# A minibinder against a histidine-containing phosphotransfer protein

The target was a histidine-containing phosphotransfer protein from Myrtoideae, or possibly one domain of it.

Target sequence: MNVGQMQLHKRLVDYKNSPITEGILDSQYLQLLGLQDESNPNLVVEVASLFFTDAEQLLNDLSRELTQQNVDFQQVDVHVDRLEGQSPSIGAPRLKNACIAFRHFRNTCQETNIPVYLRCLENMRQEFLLVKSKLETLFNLEQQIAAAGGTIPIGRPHL

Starting binder, 74 residues: GIKKKPKKAIDLLRDVQEQPSAENIRAFQDQHKETVDSLDKLDPEDQDVQTMGMAFKLLGFLNDLVAEKYAAKQ

The two are predicted to dock like this:
Amino acid sequence: MNVGQMQLHKRLVDYKNSPITEGILDSQYLQLLGLQDESNPNLVVEVASLFFTDAEQLLNDLSRELTQQNVDFQQVDVHVDRLEGQSPSIGAPRLKNACIAFRHFRNTCQETNIPVYLRCLENMRQEFLLVKSKLETLFNLEQQIAAAGGTIPIGRPHL
Amino acid sequence: GIKKKPKKAIDLLRDVQEQPSAENIRAFQDQHKETVDSLDKLDPEDQDVQTMGMAFKLLGFLNDLVAEKYAAKQ
């Protein structure tokens, strides 16, 4: 088996385990790939990087607020709503659902029930980390293939 | 055209995230509004228009977070 056959096999295996197949990303992610072209070849990497920075800050702010002596639940609601609003745009339906679950318990449980909100926050964090891990794996694979002299499509289906 | 606007908006948003200031936040907001207004004049059933609209909705959410934190520090 030559190096070219091994590289093709690896690429096929990685695509078979695609985050879209696992339901971690949806068709909006593919649509973002369709905006990449020669004038903006790194669009998805750049948008994802901006999203990671903001989502980590939102999750950290949520953690900090929920662990304060006097929790400002108006601020909690703002942070959850913002992360939920970003999730469809990056194409992350499981993360969106985790934010919806937080809001469900926010509407049905007393504000004194901090352990419920912290558990919902942990679930939101895990779903975010899953999205981040899958995207970083894809970006890293593309960089490795390019560094080895391979050619990677820019990712637009009609290019 | 419309497909070239994401690069400019992304660059402006990165400036906002790295160095938040009234000037950087306003520069992003002006570019974002111009693009969204342009999209509103195009065919809403066009796939590229829909995709650009979702991309700019995300970029707008990302800017709003920084803008809120900047306003709180003032």

The site was mostly helical. Target Leu35, Leu43, Val47 and Leu50 formed a hydrophobic stretch, flanked by the target's Asp37 loop and its charged Asp54, Asp61 and Arg82. The binder met it with helices 1 and 3. Every structure and binding effect described here was computed, not measured.

## The central contacts

The first variant combined Leu62Asn and Glu68Asp. Binder Leu62 had rested on target Leu50, Phe51 and Asp54, while Glu68 formed a salt bridge with target Arg82. As a result of the swaps, predicted affinity decreased. No reliable pose emerged, though a polar amide plausibly suited that greasy patch poorly, and aspartate had less reach than glutamate.

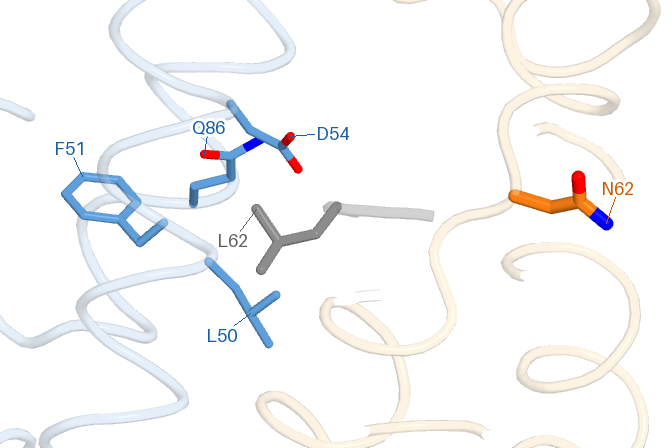
Leu62Asn overlaid on the earlier pose near target Leu50, Phe51 and Asp54, with the old side chain gray, the new orange and target residues blue. The close-ups each come from a single predicted structure, whose polar contacts are dashed; the discussion ignores those that don't recur across predictions.

Next came Gln17Asn and Ala55Tyr. Binder Gln17 had lain against target Leu50, and Ala55 had grazed target Leu32 and Leu35. The pair weakened the modelled interaction. The binder's placement became uncertain; perhaps tyrosine lacked room, or the shorter amide fell short of the target.

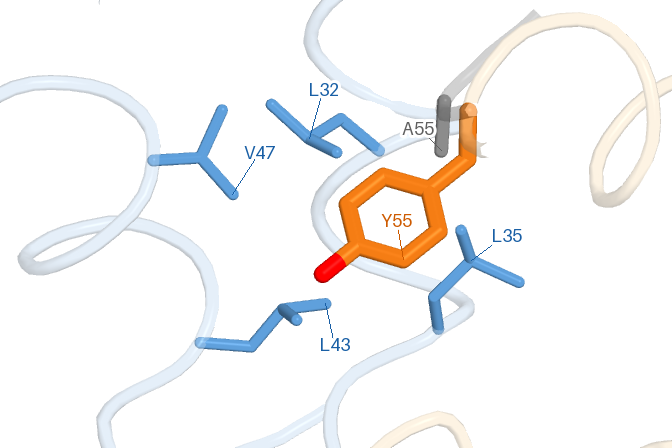
Ala55Tyr beside target Leu32, Leu35, Leu43 and Val47.

Leu58Phe and Asp64Tyr replaced a leucine nestled among target Val47, Gln86, Ser89 and Ile90, and an aspartate that brushed target Arg82. Following these swaps, predicted binding was reduced. Without a dependable pose, crowding by the new rings remained only a guess.

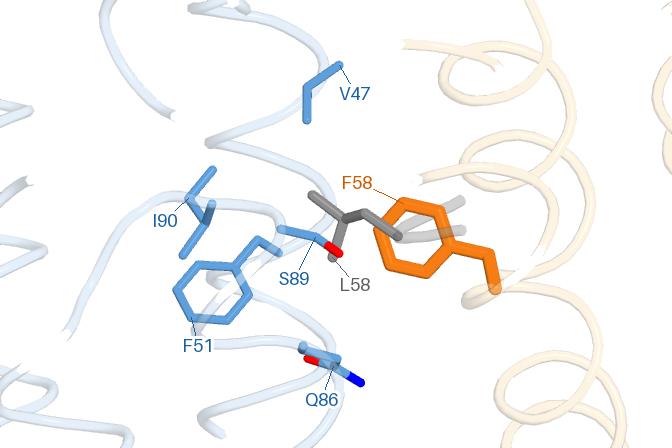
Leu58Phe overlaid on the earlier pose among target Val47, Phe51, Gln86, Ser89 and Ile90.

Phe61Val removed a ring lying on target Gly85 and Gln86, and Leu62Pro replaced the leucine on target Leu50, Phe51 and Asp54. When both were applied, the interaction was expected to weaken. The complex could not be modelled with confidence. Proline, lacking a backbone NH, may have disrupted helix 3.

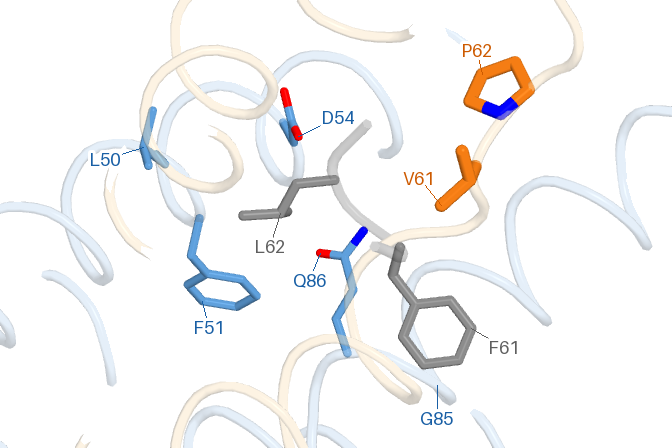
Leu62Pro and Phe61Val overlaid on the earlier pose near target Leu50, Phe51, Gly85 and Gln86.

Lys4Asn and Leu62Ile changed a lysine skimming target Ser39 and that same leucine. With these, computed binding came out far stronger than for the starting design, and the variant became the parent sequence. Binder Asn4 hydrogen-bonded to target Ser39, and Ile62 kept target Leu50 and Asp54 but not Phe51. Elsewhere, binder Gln17 gained target Thr53, and binder Gln47 gained target Gln31. The loop bond, the isoleucine's different shape, or both may have seated the helices better.

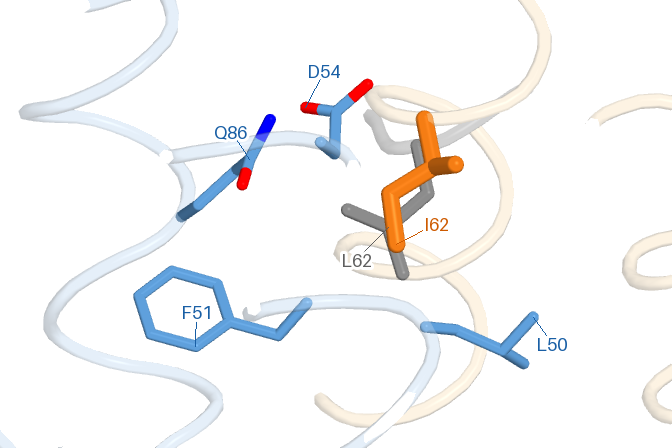
Leu62Ile beside target Leu50, Phe51 and Asp54.

## Helix 1 and the target loop

Leu13Met and Gln17Phe altered residues that both lay on target Leu50, the glutamine also bonding to its backbone and touching target Thr53. As a result, predicted affinity fell sharply. The pose shifted: binder Phe17 settled on target Leu43, Glu46 and Val47, and Met13 scarcely reached target Leu43. Unable to make the backbone bond, the ring may have favored a different hydrophobic patch.

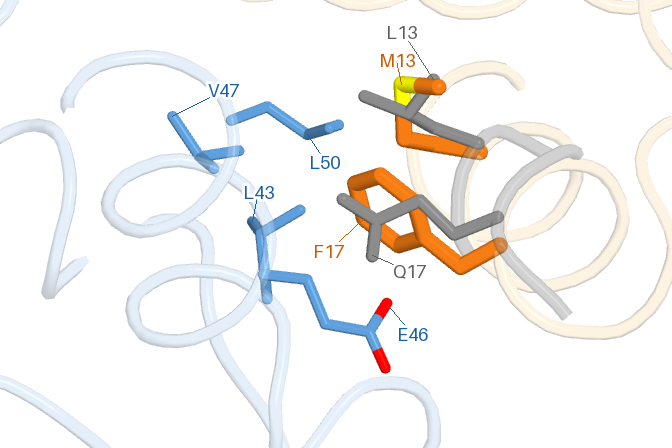
Gln17Phe and Leu13Met near target Leu43, Glu46, Val47 and Leu50, with the old binder overlaid on the new pose.

Lys3His was paired with Arg14Asp. Binder Lys3 had bonded to the backbone of target Gly34 and touched target Leu35 and Asp37; Arg14 had formed a salt bridge with target Glu46. These swaps greatly weakened the computed interaction. No trustworthy pose resulted, but removing positive charge and adding an acid probably clashed with this acidic surface.

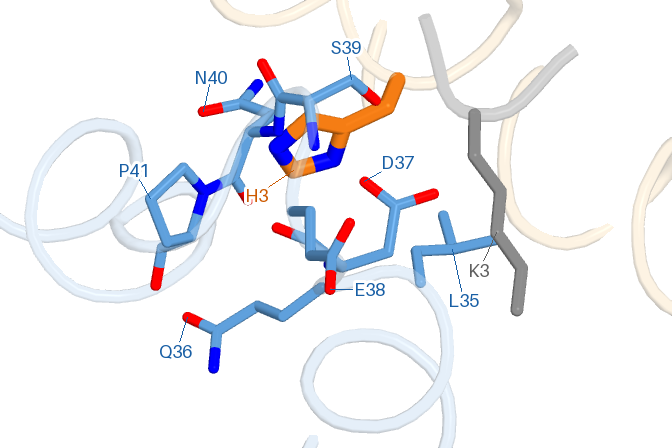
Lys3His overlaid on the earlier pose along target Leu35 through Pro41.

## The charged patch and its neighbors

Pro6Met and Leu65Asp replaced a proline on target Leu43 and a leucine on target Gln57 and Leu58. Following the swaps, predicted binding was enhanced, and both were carried forward. Binder Met6 kept the proline's contact, while Asp65 formed a salt bridge with target Arg82, despite lying near the like-charged target Asp54. Binder Lys3 also paired with target Asp37. Either new bridge might have helped.

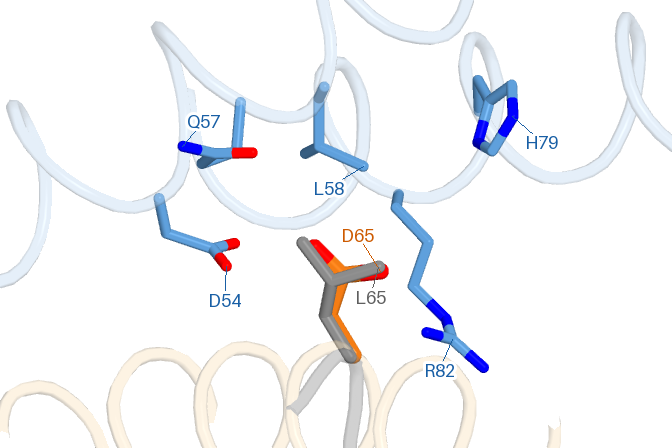
Leu65Asp beside target Asp54, Gln57, Leu58 and Arg82.

Gln47Glu and Asp65Tyr changed a glutamine hydrogen-bonded to target Gln31 and the aspartate bridging to target Arg82. When they were applied, modelled binding persisted about unchanged, so the parent sequence stayed. Binder Glu47 nearly lost target Gln31, while Tyr65 spread over target Gln57, Leu58, His79 and Arg82 and bonded to target Asp61. Gains and losses may have cancelled.

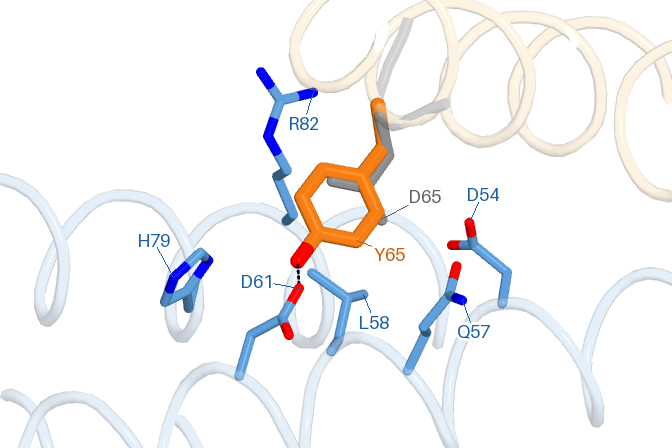
Asp65Tyr among target Gln57, Leu58, Asp61, His79 and Arg82.

Asp65Tyr was then combined with Glu68Ile, replacing both acids paired with target Arg82. Predicted binding came out about equal to that of the parent sequence, and neither swap was kept. Binder Tyr65 hydrogen-bonded to target Asp61 and His79, and Ile68 only brushed the arginine. The salt bridges seemed replaceable, at least with tyrosine present.

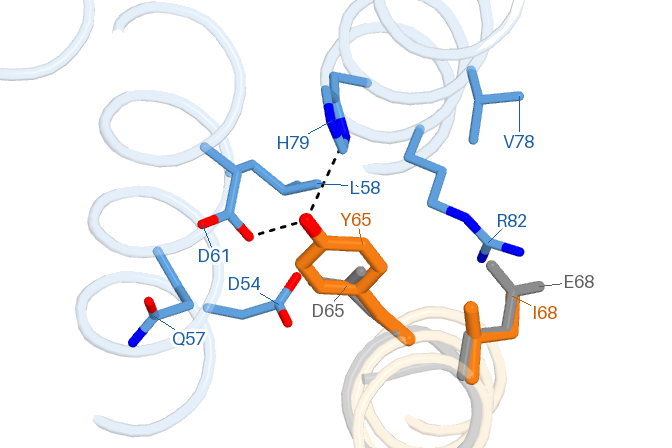
Asp65Tyr and Glu68Ile near target Asp61, His79 and Arg82.

Gln17Arg and Ala55Lys changed the glutamine bonded to the backbone of target Leu50 and the alanine just touching target Leu32. As a result, computed affinity dropped steeply. Binder Arg17 traded the backbone bond for a salt bridge with target Asp54, and Lys55 lay on target Leu32, bonding to the backbones of target Gln28 and Ser89. The added contacts did not explain the drop; the lost bond or the cost of burying a lysine might.

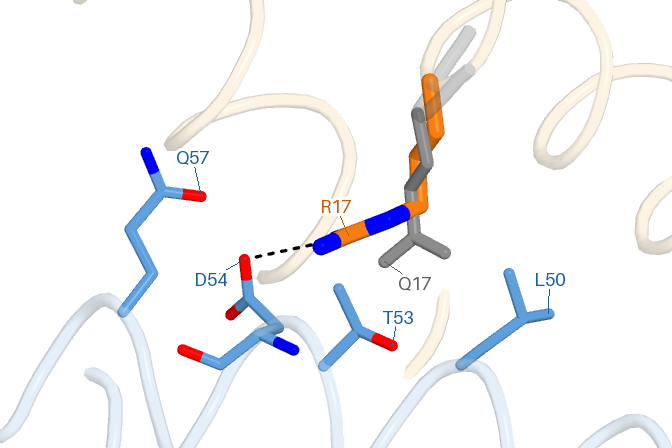
Gln17Arg beside target Leu50, Thr53 and Asp54.

Phe61Ser and Asp65His replaced the ring on target Gly85 and Gln86 and the acid between target Asp54 and Arg82. Together they strengthened the predicted interaction and entered the parent sequence. Binder Ser61 hydrogen-bonded to target Gln86. Binder His65 bonded to target Asp54 and Asp61 while lying against target Gln57, Leu58 and Arg82. Better polar pairing and relief of acid repulsion were plausible reasons, though neither swap was tested alone.

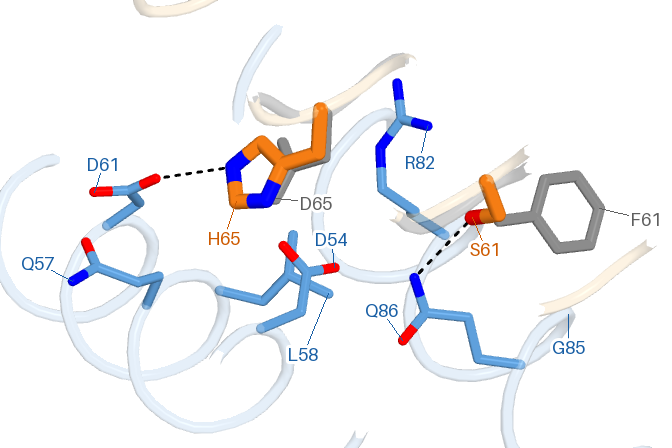
Asp65His and Phe61Ser near target Asp54, Asp61, Arg82 and Gln86.

Met54Gln and His65Tyr changed a methionine on target Gln28, Pro88 and Ser89, and the histidine bonded to the target's acids. Following them, predicted binding was essentially unaltered, and the parent sequence stood. Binder Gln54 lost target Pro88 but added a bond to target Ser89. Binder Tyr65 lost the bond to target Asp54 but reached target His79. These looked like even trades.

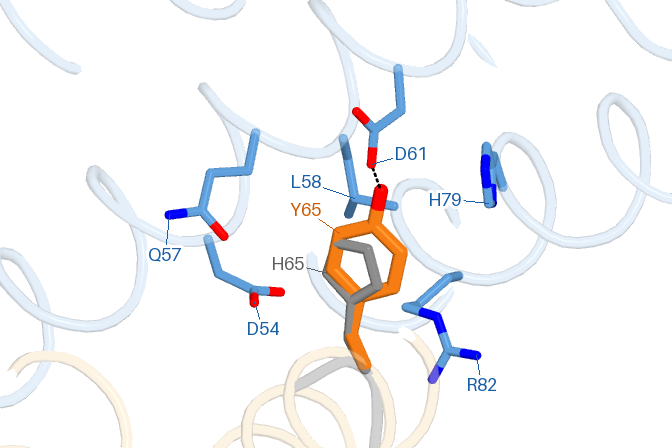
His65Tyr among target Asp54, Asp61, His79 and Arg82.

Ile10Val and His65Arg replaced an isoleucine on target Glu46 and Val47 and the same histidine. When both were applied, binding was expected to remain much the same, and neither was retained. Binder Val10 touched target Glu46 and Leu50, and Arg65 formed salt bridges with target Asp54 and Asp61. Those bridges apparently offered little over histidine's hydrogen bonds, unless the smaller valine masked a gain.

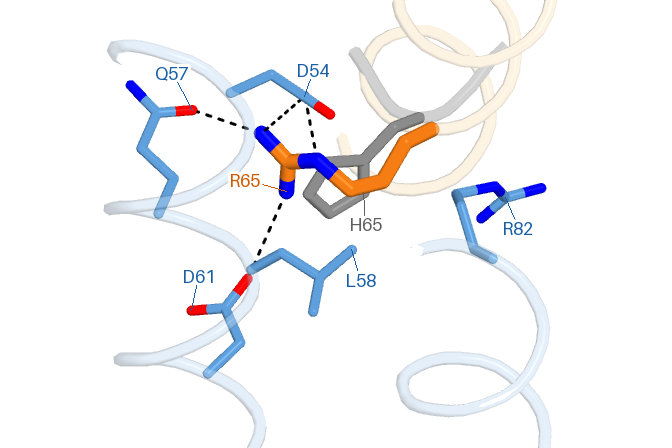
His65Arg beside target Asp54, Gln57 and Asp61.

## The rim

Met6Glu and Lys57Arg changed the methionine on target Leu43 and a lysine grazing target Ser89. Predicted affinity held, leaving the parent sequence in place. Binder Glu6 hardly reached target Asn40, and Arg57 found no lasting partner. Binder Met52 picked up target Leu43, perhaps compensating.

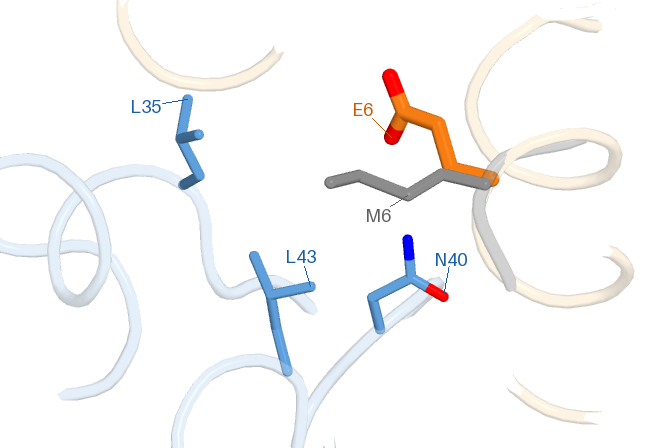
Met6Glu near target Leu35, Asn40 and Leu43.

Leu59Val and Glu68Trp replaced a leucine skimming target Leu50 and the glutamate paired with target Arg82. They left the modelled interaction about as strong and were not kept. Binder Val59 made no stable contact, while Trp68 lay on target Gln75 and His79, possibly making up for the salt bridge.

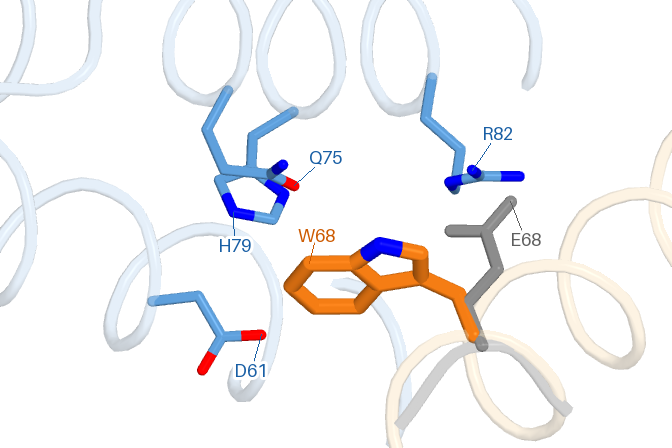
Glu68Trp near target Gln75, His79 and Arg82.

## The whole interface

The best design carried Lys4Asn, Pro6Met, Phe61Ser, Leu62Ile and Leu65His, and was predicted to bind far better than the start.

Final sequence: GIKNKMKKAIDLLRDVQEQPSAENIRAFQDQHKETVDSLDKLDPEDQDVQTMGMAFKLLGSINDHVAEKYAAKQ

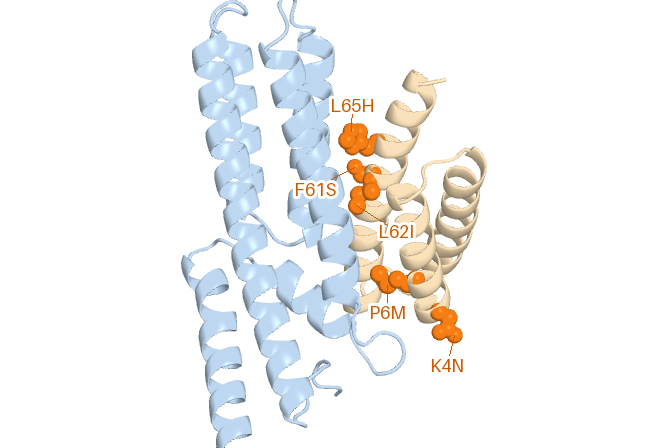
The final complex, with the target pale blue, the binder pale orange and side chains differing from the start as orange spheres.

Because swaps came in pairs, preferences at single positions remained inferences. The predictions favored an aliphatic center, with binder Ile10, Leu13, Leu58 and Ile62 covering target Val47, Leu50 and Phe51. They also favored keeping binder Gln17 for its backbone bond and a small residue at 55. Toward the target loop and target Glu46, they favored binder Lys3, Asn4 and Arg14.

Near the charged patch, they favored a small hydrogen-bonding residue at binder position 61, alongside histidine, tyrosine or arginine at 65 to engage target Asp61. Binder positions 6, 47, 54 and 68 tolerated the swaps that accompanied unchanged predictions, suggesting some latitude there. The predictions disfavored variants with asparagine or proline at binder position 62, added bulk at 55 or 58, any tested replacement of Gln17, or loss of the positive charges at 3 and 14.